The target is a site-specific integrase from unclassified Endozoicomonas, possibly a single domain of it.

Target sequence: MPSPFMTEVRNTLRVRRYSYKTEQSYCYWIKYFIRYQNMKHPKNLGPDHVRQFLTYLAVQRRVATSTQNQALNALNFLYKQVLGRTLGDVSNLVRAKKPTRIPVVFERHEINAIFTVISRY

Starting binder: SIEEFAKEVVKELKKKGALKAYLKLFEKQAKKAEKADDPFVPIPKKFLLKEIQEMFEAYIKENGRGVFFNKEKGTYYVDEDLAEKIIKLLKKNQ

Computed backbone of the complex, before any changes:
């Protein structure tokens, strides 16, 4: 049942001694990329298609920067280690928004905490 | 997990008396995906019980991976690993 291409991807990850968790993550992102590209084989795609996919993740799916980087790492592996070529520079992609930090200034409004049954401010 | 979701799907299919029909459907569609070198098994929405559609939709919303829906084709695309687990469980429950 597994696709022949995904079997090659898994075998490459295993030969290079990637962890099982990394194998699962990379296989997920590679499959997602294939599906996003309407089942076109990755050997026929290039940096522009990767940039398009990563931009889609940032803009439409609104994934965190760390998640977008996971996808980039998986696709770098795919092209370099499975397909035998580098993606080159994808630096002009739209970057995912960094996770929101809890601002210290707005962490707690001490006045609002005084109201014992405070709803939501 | 995909294991837990596959079990829930098969449990619902057993409750509805649909195990044999869905085994045939999933095996046919999985062979189609394999021949096309497609890591996603295409399951047309029109072939699914409403309850199974709802389970797929909840899974998509909760996990954001493993199952995708293509509105234009009216088709769920099920990750090959998830589909394999469903098929194995369908066979086991015959």
């Amino acid at each position: 049942m597994p696709s022949p291409f995904m079997t090659e991807v898994r075998n490459t990850l295993r030969v290079r001694r990637y962890s099982y968790k990394t194998e699962q993550s990379y296989c997920y992102w590679i499959k997602y990329f294939i599906r996003y590209q309407n089942m076109k084989h990755p050997k026929n795609l290039g940096p522009d298609h990767v940039r398009q996919f990563l931009t889609y993740l940032a803009v439409q799916r609104r994934v965190a920067t760390s998640t977008q980087n996971q996808a980039l790492n998986a696709l770098n592996f795919l092209y370099k280690q499975v397909l035998g070529r580098t993606l080159g520079d994808v630096s002009n992609l739209v970057r995912a928004k960094k996770p929101t930090r809890i601002p210290v200034v707005f962490e707690r409004h001490e006045i609002n905490a005084i109201f014992t049954v405070i709803s939501r401010y | 997990s995909i294991e837990e979701f596959a079990k829930e799907v098969v449990k619902e299919l057993k409750k509805k008396g649909a195990l044999k029909a869905y085994l045939k459907l999933f095996e046919k569609q999985a062979k189609k995906a394999e021949k096309a070198d497609d890591p996603f098994v295409p399951i047309p929405k029109k072939f699914l019980l409403k309850e199974i559609q709802e389970m797929f939709e909840a899974y998509i919303k909760e996990n954001g991976r493993g199952v995708f829906f293509n509105k234009e084709k009216g088709t769920y695309y099920v990750d090959e690993d998830l589909a394999e687990k469903i098929i194995k469980l369908l066979k086991k429950n015959q």

All structures and binding effects here are computed predictions, not experimental measurements.

## Candidate 1: positions 37 and 65

Problem: Binder loop residue Asp37 lies against target Pro4 and Phe5 and hydrogen-bonds to the Phe5 backbone. Binder Arg65, in another loop, rests on target Tyr28. What does Asp37Asn + Arg65Val do?

Solution: Predicted binding is reduced, so the starting design remains the reference. No reliable bound arrangement emerges. Neutral asparagine may accept the backbone hydrogen bond less well than aspartate, but either replacement could be responsible.

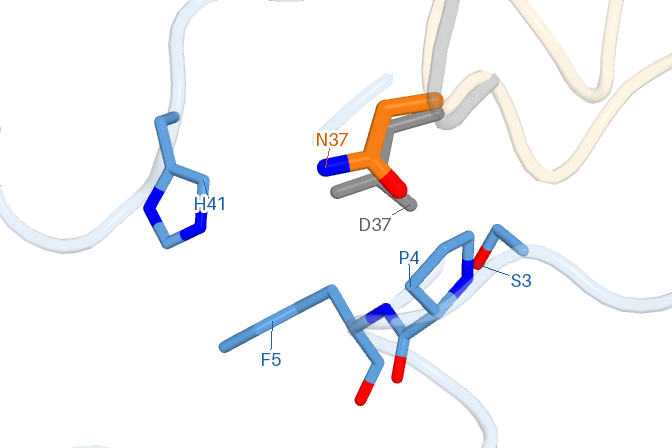
Asp37Asn near target Ser3, Pro4, Phe5 and His41, with the old side chain gray, the new one orange and target residues blue. Each close-up shows one of several predicted models, with close polar atoms joined by dashes; the description keeps to bonds found in a majority of the models.

## Candidate 2: positions 37 and 79

Problem: Asp37Asn + Asp79Met again alters the binder's partner for target Phe5, and also replaces a strand 3 aspartate that forms a salt bridge with target Lys31. How much do these charges matter?

Solution: The pair is computed to be unfavorable, and the binder's placement is uncertain. Methionine cannot form a salt bridge, a plausible cost that cannot be separated from the effect of Asp37Asn.

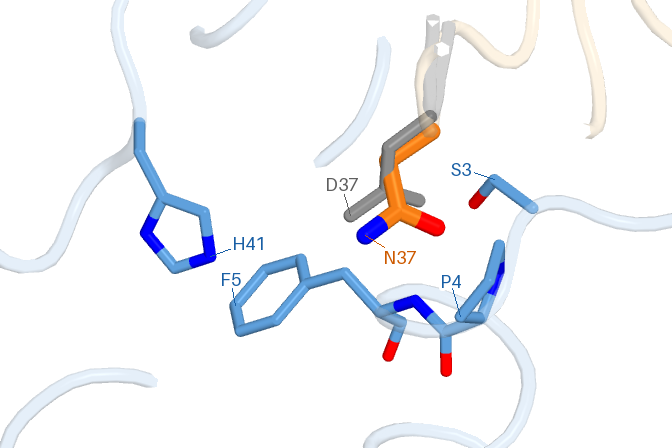
Asp37Asn beside target Ser3, Pro4, Phe5 and His41.

## Candidate 3: positions 80 and 83

Problem: In binder helix 4, Glu80 touches target Pro2 and hydrogen-bonds to the Ser3 backbone, while Ala83 grazes target Met1. How does the bulkier Glu80Tyr + Ala83Ile fare?

Solution: It reduces predicted binding, with no dependable pose to inspect. A carboxylate may suit the backbone at the target's N-terminus better than an aromatic ring does.

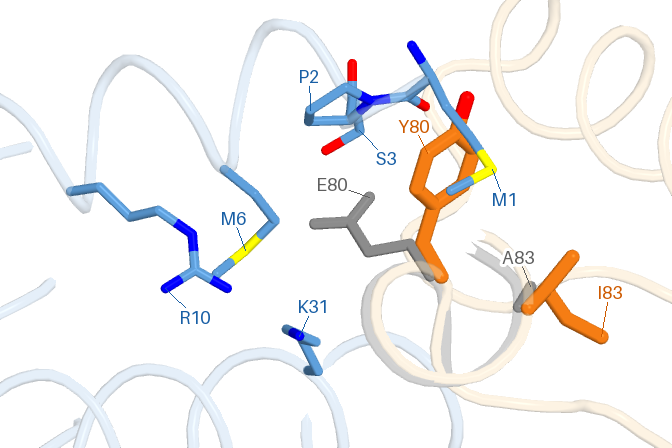
Glu80Tyr + Ala83Ile with target Met1, Pro2, Ser3 and nearby residues.

## Candidate 4: positions 80 and 84

Problem: What if helix 4 side chains shrink instead? Glu80Ala + Glu84Asp shortens the glutamate at target Pro2 and Ser3, and another lying against target Met1.

Solution: Predicted binding is again reduced, and the new contacts cannot be established. Alanine has no side-chain hydrogen bond to offer, and aspartate may reach target Met1 less easily.

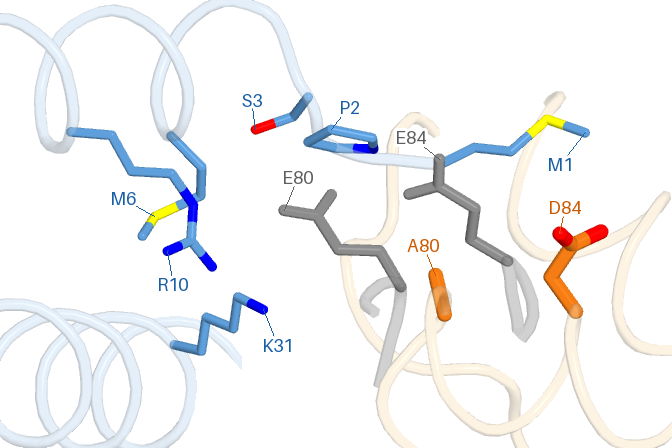
Glu80Ala + Glu84Asp with target Met1, Pro2, Ser3 and nearby residues.

## Candidate 5: positions 29 and 38

Problem: Binder Gln29, in helix 2, has no consistent target contact, while loop residue Asp38 sits against target Met39. What follows from Gln29Tyr + Asp38Thr?

Solution: Predicted binding is greatly improved, and this becomes the reference. Tyr29 makes no lasting contact, and Thr38 only brushes target Ser3. The binder shifts, however: its Asp37 now touches and hydrogen-bonds to target His41, and its Tyr77 meets target Met39. Removing a charge beside methionine may permit this seating, though neither replacement is tested alone.

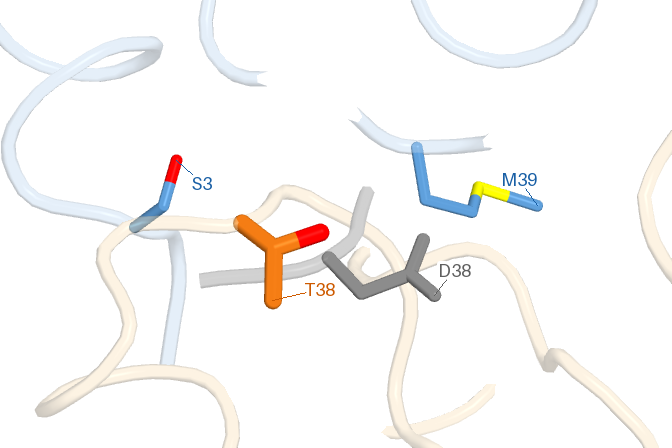
Asp38Thr with target Ser3 and Met39.

## Candidate 6: positions 61 and 65

Problem: Binder loop residue Lys61 has no regular partner on the target, and Arg65 contacts target Tyr28. With Tyr29 and Thr38 in place, what does Lys61Asn + Arg65Val do?

Solution: The pair is computed to be favorable and joins the reference. Val65 nestles against target Tyr28, Lys31 and Tyr32, while Asn61 skims target Arg35. As the pose shifts, the binder's Gly64 backbone gains a hydrogen bond to that arginine, and its Glu80 gives up packing and a salt bridge with target Lys31.

Compact, nonpolar valine probably suits the two rings and the lysine's hydrocarbon stem. Candidate 1 also contains it, so its partner replacement or the surrounding design evidently matters.

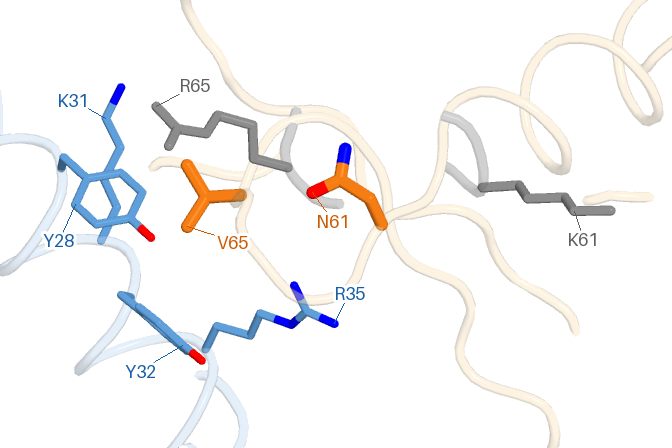
Lys61Asn + Arg65Val with target Tyr28, Lys31, Tyr32 and Arg35.

## Candidate 7: positions 40 and 84

Problem: Phe40, on binder strand 1, now lies across target Lys31, Ile34, Arg35 and Met39. Binder Glu84 only grazes target Met1 and Pro2. What happens with Phe40Asn + Glu84Ser?

Solution: Predicted binding is sharply reduced. Asn40 retains only target Met39, and Ser84 stays marginal at target Met1. The likelier cause is losing the ring, since a small polar amide cannot cover the same nonpolar surface.

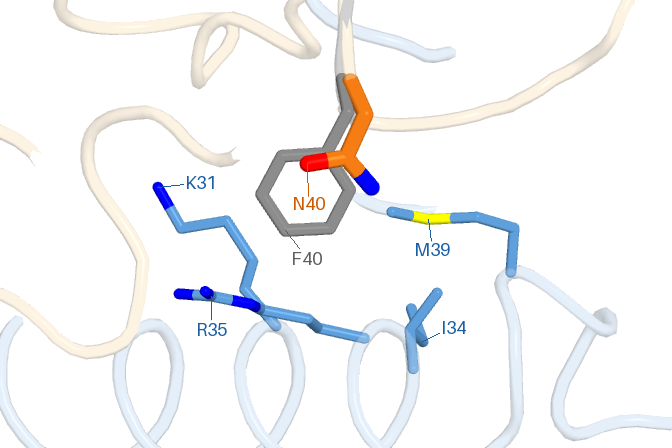
Phe40Asn with target Lys31, Ile34, Arg35 and Met39.

## Candidate 8: positions 68 and 80

Problem: Phe68, on binder strand 2, contacts target Arg35 and Met39. Binder Glu80 touches target Pro2 and Met6 and hydrogen-bonds to both backbone and side chain of Ser3. What is the effect of Phe68Gln + Glu80Pro?

Solution: It is computed to be strongly unfavorable. Gln68 keeps only target Met39, and Pro80 meets target Ser3 and Met6 without hydrogen bonds. The binder moves, bringing its Ala30 onto target Pro2 but pulling its Asp37 off target Pro4 and Phe5. A looser hold on the N-terminus probably contributes.

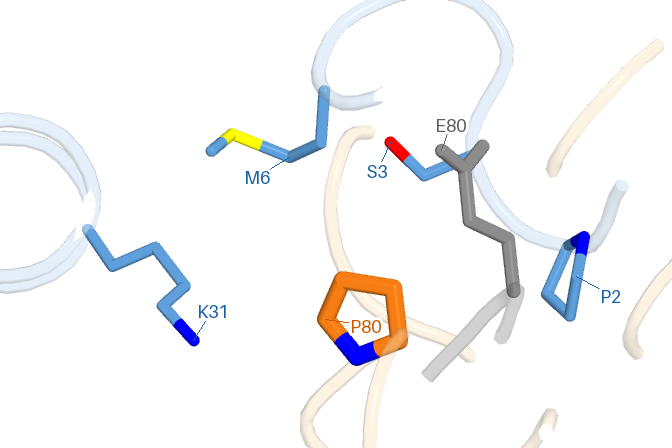
Glu80Pro with target Pro2, Ser3, Met6 and Lys31.

## Candidate 9: positions 31 and 79

Problem: The binder's own Lys31, in helix 2, rests on target Met1, while binder Asp79 pairs with the target's Lys31. Where does Lys31His + Asp79Tyr lead?

Solution: Predicted binding is greatly reduced, and no trustworthy pose results. As in candidate 2, the acid at position 79 is gone, which suggests that its salt bridge matters without isolating it.

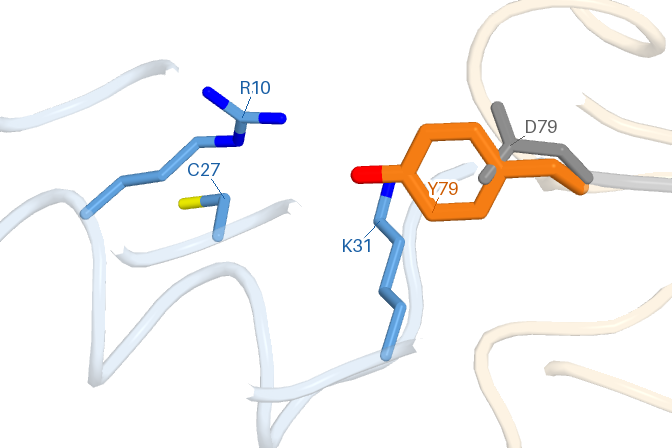
Asp79Tyr with target Arg10, Cys27 and Lys31.

## Candidate 10: positions 40 and 62

Problem: Binder Phe40 covers the patch around target Ile34, and loop residue Glu62 forms a salt bridge with target Arg61. What should we expect from Phe40Val + Glu62Lys?

Solution: The combination is computed to be highly unfavorable, leaving the bound geometry unresolved. Valine may be too small for the patch, and lysine would bring positive charge toward an arginine. Either could dominate.

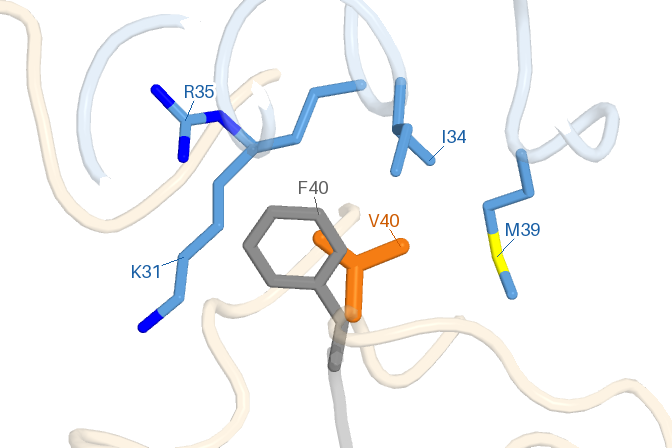
Phe40Val with target Lys31, Ile34, Arg35 and Met39.

## Candidate 11: positions 68 and 80 again

Problem: Phe68Gln + Glu80Asp removes the ring at target Arg35 and Met39, and shortens the acid bonded to target Ser3. What happens when that charge is preserved?

Solution: Predicted binding is markedly reduced. Gln68 holds only target Arg35. Asp80 keeps target Pro2 and the Ser3 backbone bond and pairs with target Lys31, but loses Met6 and the Ser3 side-chain bond. Binder Asp37 also leaves target Pro4, and Val65 leaves target Tyr32. Glutamate's reach may matter, although Phe68Gln clouds the comparison.

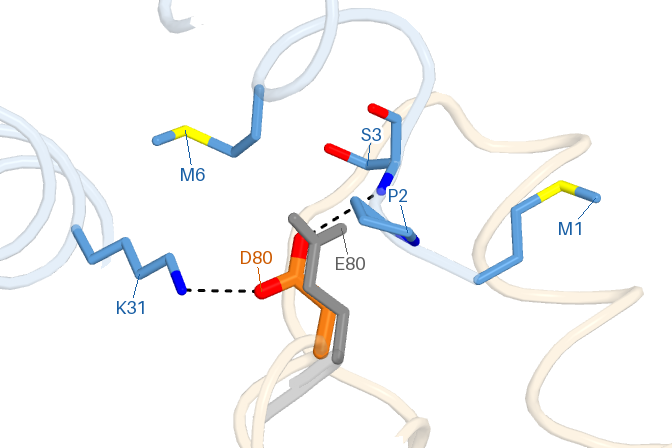
Glu80Asp with target Met1, Pro2, Ser3, Met6 and Lys31.

## Candidate 12: positions 29 and 37

Problem: Binder Tyr29 has no persistent contact, whereas Asp37 touches target Pro4 and hydrogen-bonds to target His41 and the Phe5 backbone. How does Tyr29Gln + Asp37Gly compare?

Solution: Predicted binding is much reduced. Gln29 remains unengaged and Gly37 merely skirts target Ser3 and Pro4, though binder Thr38 settles onto target Met39. The missing hydrogen bonds and a more flexible loop are likely causes, but an indirect role for Tyr29 remains possible.

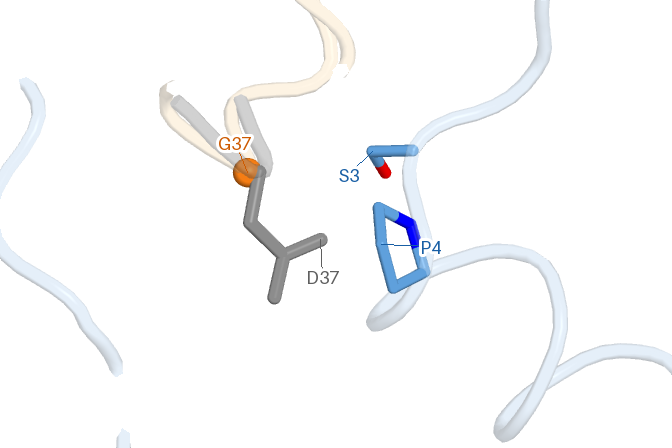
Asp37Gly with target Ser3 and Pro4.

## Candidate 13: positions 34 and 77

Problem: Glu34, in binder helix 2, lightly touches target Met1, Pro2 and Pro4. Tyr77, on strand 3, leans on target Met39. What comes of Glu34Leu + Tyr77Leu?

Solution: The two leucines are computed to be unfavorable. Leu34 contacts target Pro4, Leu77 and Thr38 meet target Met39, and Glu80 pairs with target Lys31. Yet binder Phe40 loses target Ile34, Gly64 its bond to target Arg35, and Val65 its contact with target Tyr32. These losses seem to outweigh the gains.

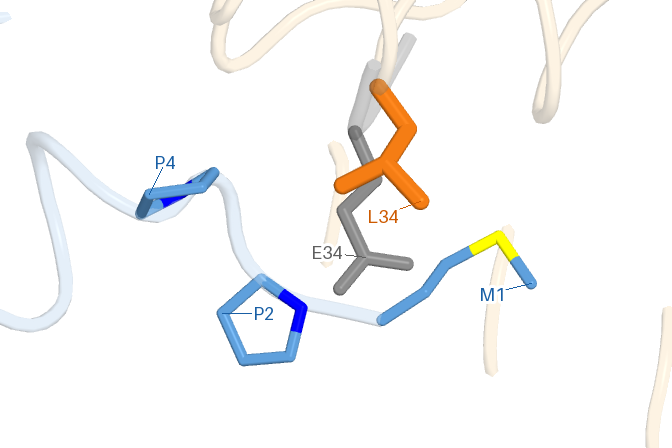
Glu34Leu with target Met1, Pro2 and Pro4.

## Candidate 14: positions 40 and 61

Problem: Binder Phe40 spans target Lys31, Ile34, Arg35 and Met39, and Asn61 just reaches that arginine. What do the large rings of Phe40Trp + Asn61Trp bring?

Solution: They reduce predicted binding. Trp40 keeps the patch and adds a hydrogen bond to the target Lys31 backbone, while Trp61 meets target Arg108. Binder Val65 loses target Tyr32, perhaps because the bulk disturbs its loop, but the contacts do not clearly explain the result.

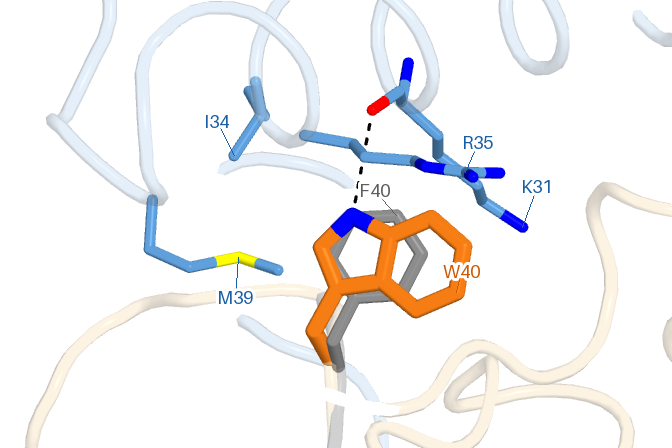
Phe40Trp with target Lys31, Ile34, Arg35 and Met39.

## Candidate 15: positions 62 and 80

Problem: Glu62Gln + Glu80His replaces the binder acids that engage target Arg61 and Ser3, respectively. How do these polar substitutes perform?

Solution: They are computed to be very unfavorable. Gln62 leaves target Arg61 and only brushes target His109 and Asn112. His80 contacts target Met1 and Pro2, bonding to the Met1 backbone instead of Ser3, and binder Glu84 also settles on Met1. These contacts apparently cannot make up for those of the two carboxylates.

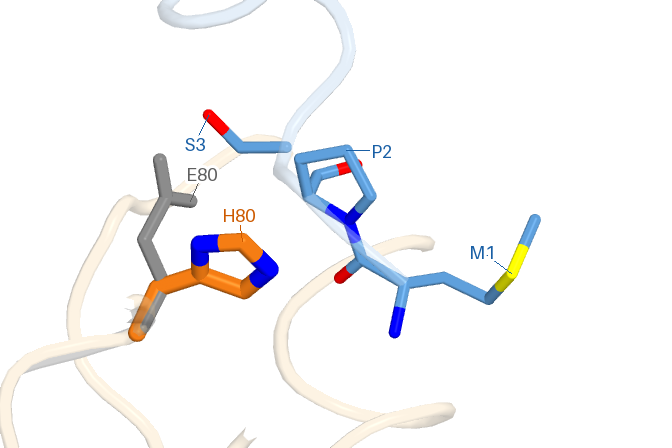
Glu80His with target Met1, Pro2 and Ser3.

## Candidate 16: positions 31 and 38

Problem: Binder Lys31 lies against target Met1, and Thr38 sits at the fringe of target Ser3 and Met39. Which way does Lys31Asp + Thr38Trp go?

Solution: Predicted binding is reduced. Trp38 gains packing with target Met39, but Asp31 has no stable contact, Phe68 loses target Met39 and Phe40 loses target Ile34. Tryptophan may be competing for surface that the binder already covers.

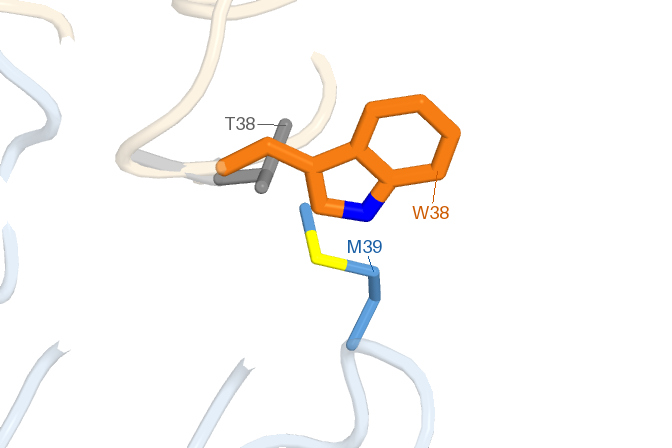
Thr38Trp with target Met39.

## Candidate 17: positions 34 and 40

Problem: Binder Glu34 skims the target's N-terminus, and Phe40 occupies the patch from target Lys31 to Met39. What does Glu34Tyr + Phe40Tyr yield?

Solution: Predicted binding is essentially unchanged, and the reference stays. Tyr34 rests on target Met1 and Pro4. Tyr40 preserves the ring's contacts and hydrogen-bonds to the target Lys31 backbone. The added contacts bring no evident gain, possibly because burying polar groups costs them their bonds to water.

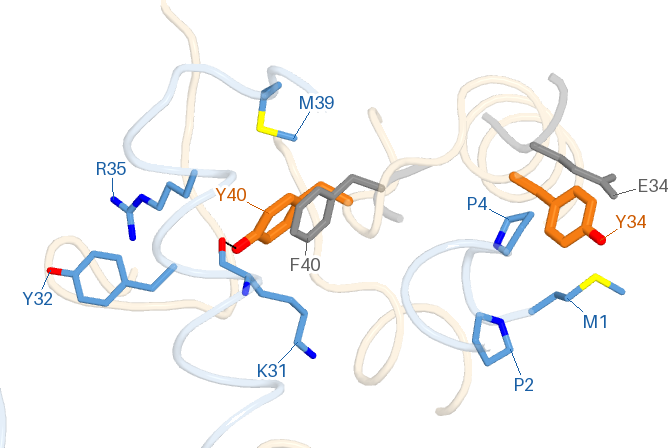
Glu34Tyr + Phe40Tyr with target residues including Met1, Pro4, Lys31, Arg35 and Met39.

## Candidate 18: positions 38 and 68

Problem: Binder Thr38 makes glancing contact with target Ser3 and Met39, while Phe68 bridges target Arg35 and Met39. What about Thr38Ile + Phe68Gln?

Solution: This pair is computed to be unfavorable. Ile38 stays peripheral, and Gln68 retains only target Arg35. Binder Glu84 gains target Met1, while Val65 loses target Tyr32. Every candidate with Gln68 keeps just one of the ring's partners, suggesting that glutamine cannot span both.

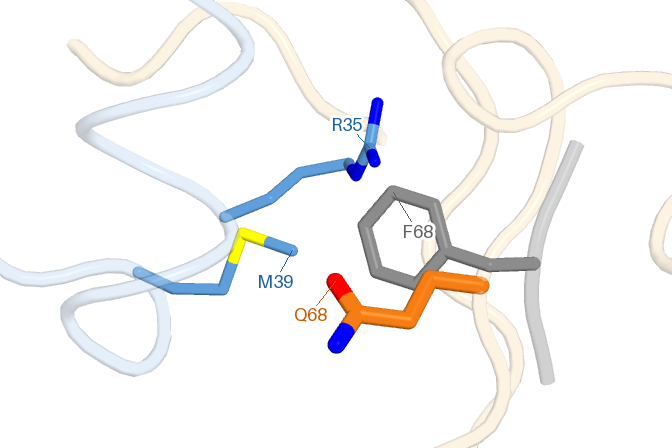
Phe68Gln with target Arg35 and Met39.

## What the predictions favor

The best design carries Gln29Tyr + Asp38Thr + Lys61Asn + Arg65Val. Its interface is confidently modelled, and its predicted binding is greatly improved over the start.

Final binder: SIEEFAKEVVKELKKKGALKAYLKLFEKYAKKAEKADTPFVPIPKKFLLKEIQEMFEAYINENGVGVFFNKEKGTYYVDEDLAEKIIKLLKKNQ

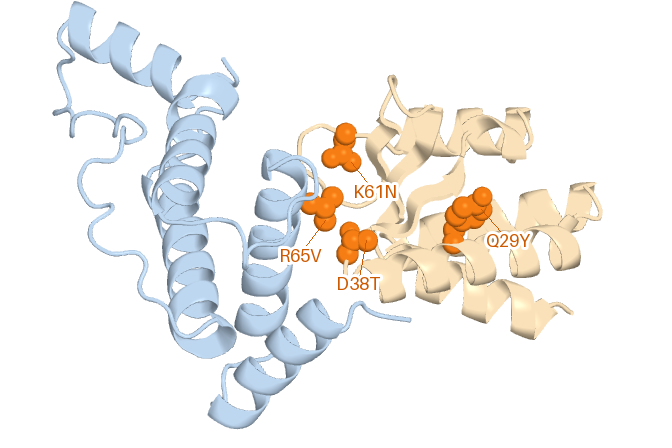
The final complex, with the target pale blue, the binder pale orange and side chains that differ from the start as orange spheres.

Because replacements come in pairs, preferences at single positions are inferences. At the target's N-terminus, the predictions favor acids of suitable reach: binder Asp37 for target Phe5 and nearby His41, and binder Glu80 for target Ser3. Acids also suit the target's basic residues, with binder Asp79 facing target Lys31, Asp81 facing target Arg10 and Lys31, and Glu62 facing target Arg61.

Along the target surface from Tyr28 to Met39, the predictions favor nonpolar cover. The binder supplies it with Pro39, phenylalanine or tyrosine at position 40, compact Val65, and the rings of Phe68 and Tyr77, alongside a small neutral residue at 38. Backbone hydrogen bonds from binder Asn63 and Gly64 to target Tyr28 and Arg35 complete this face.

The predictions argue against removing or shortening the anchoring acids, exchanging the central rings for small side chains, and adding bulk that gains one contact at the expense of its neighbors.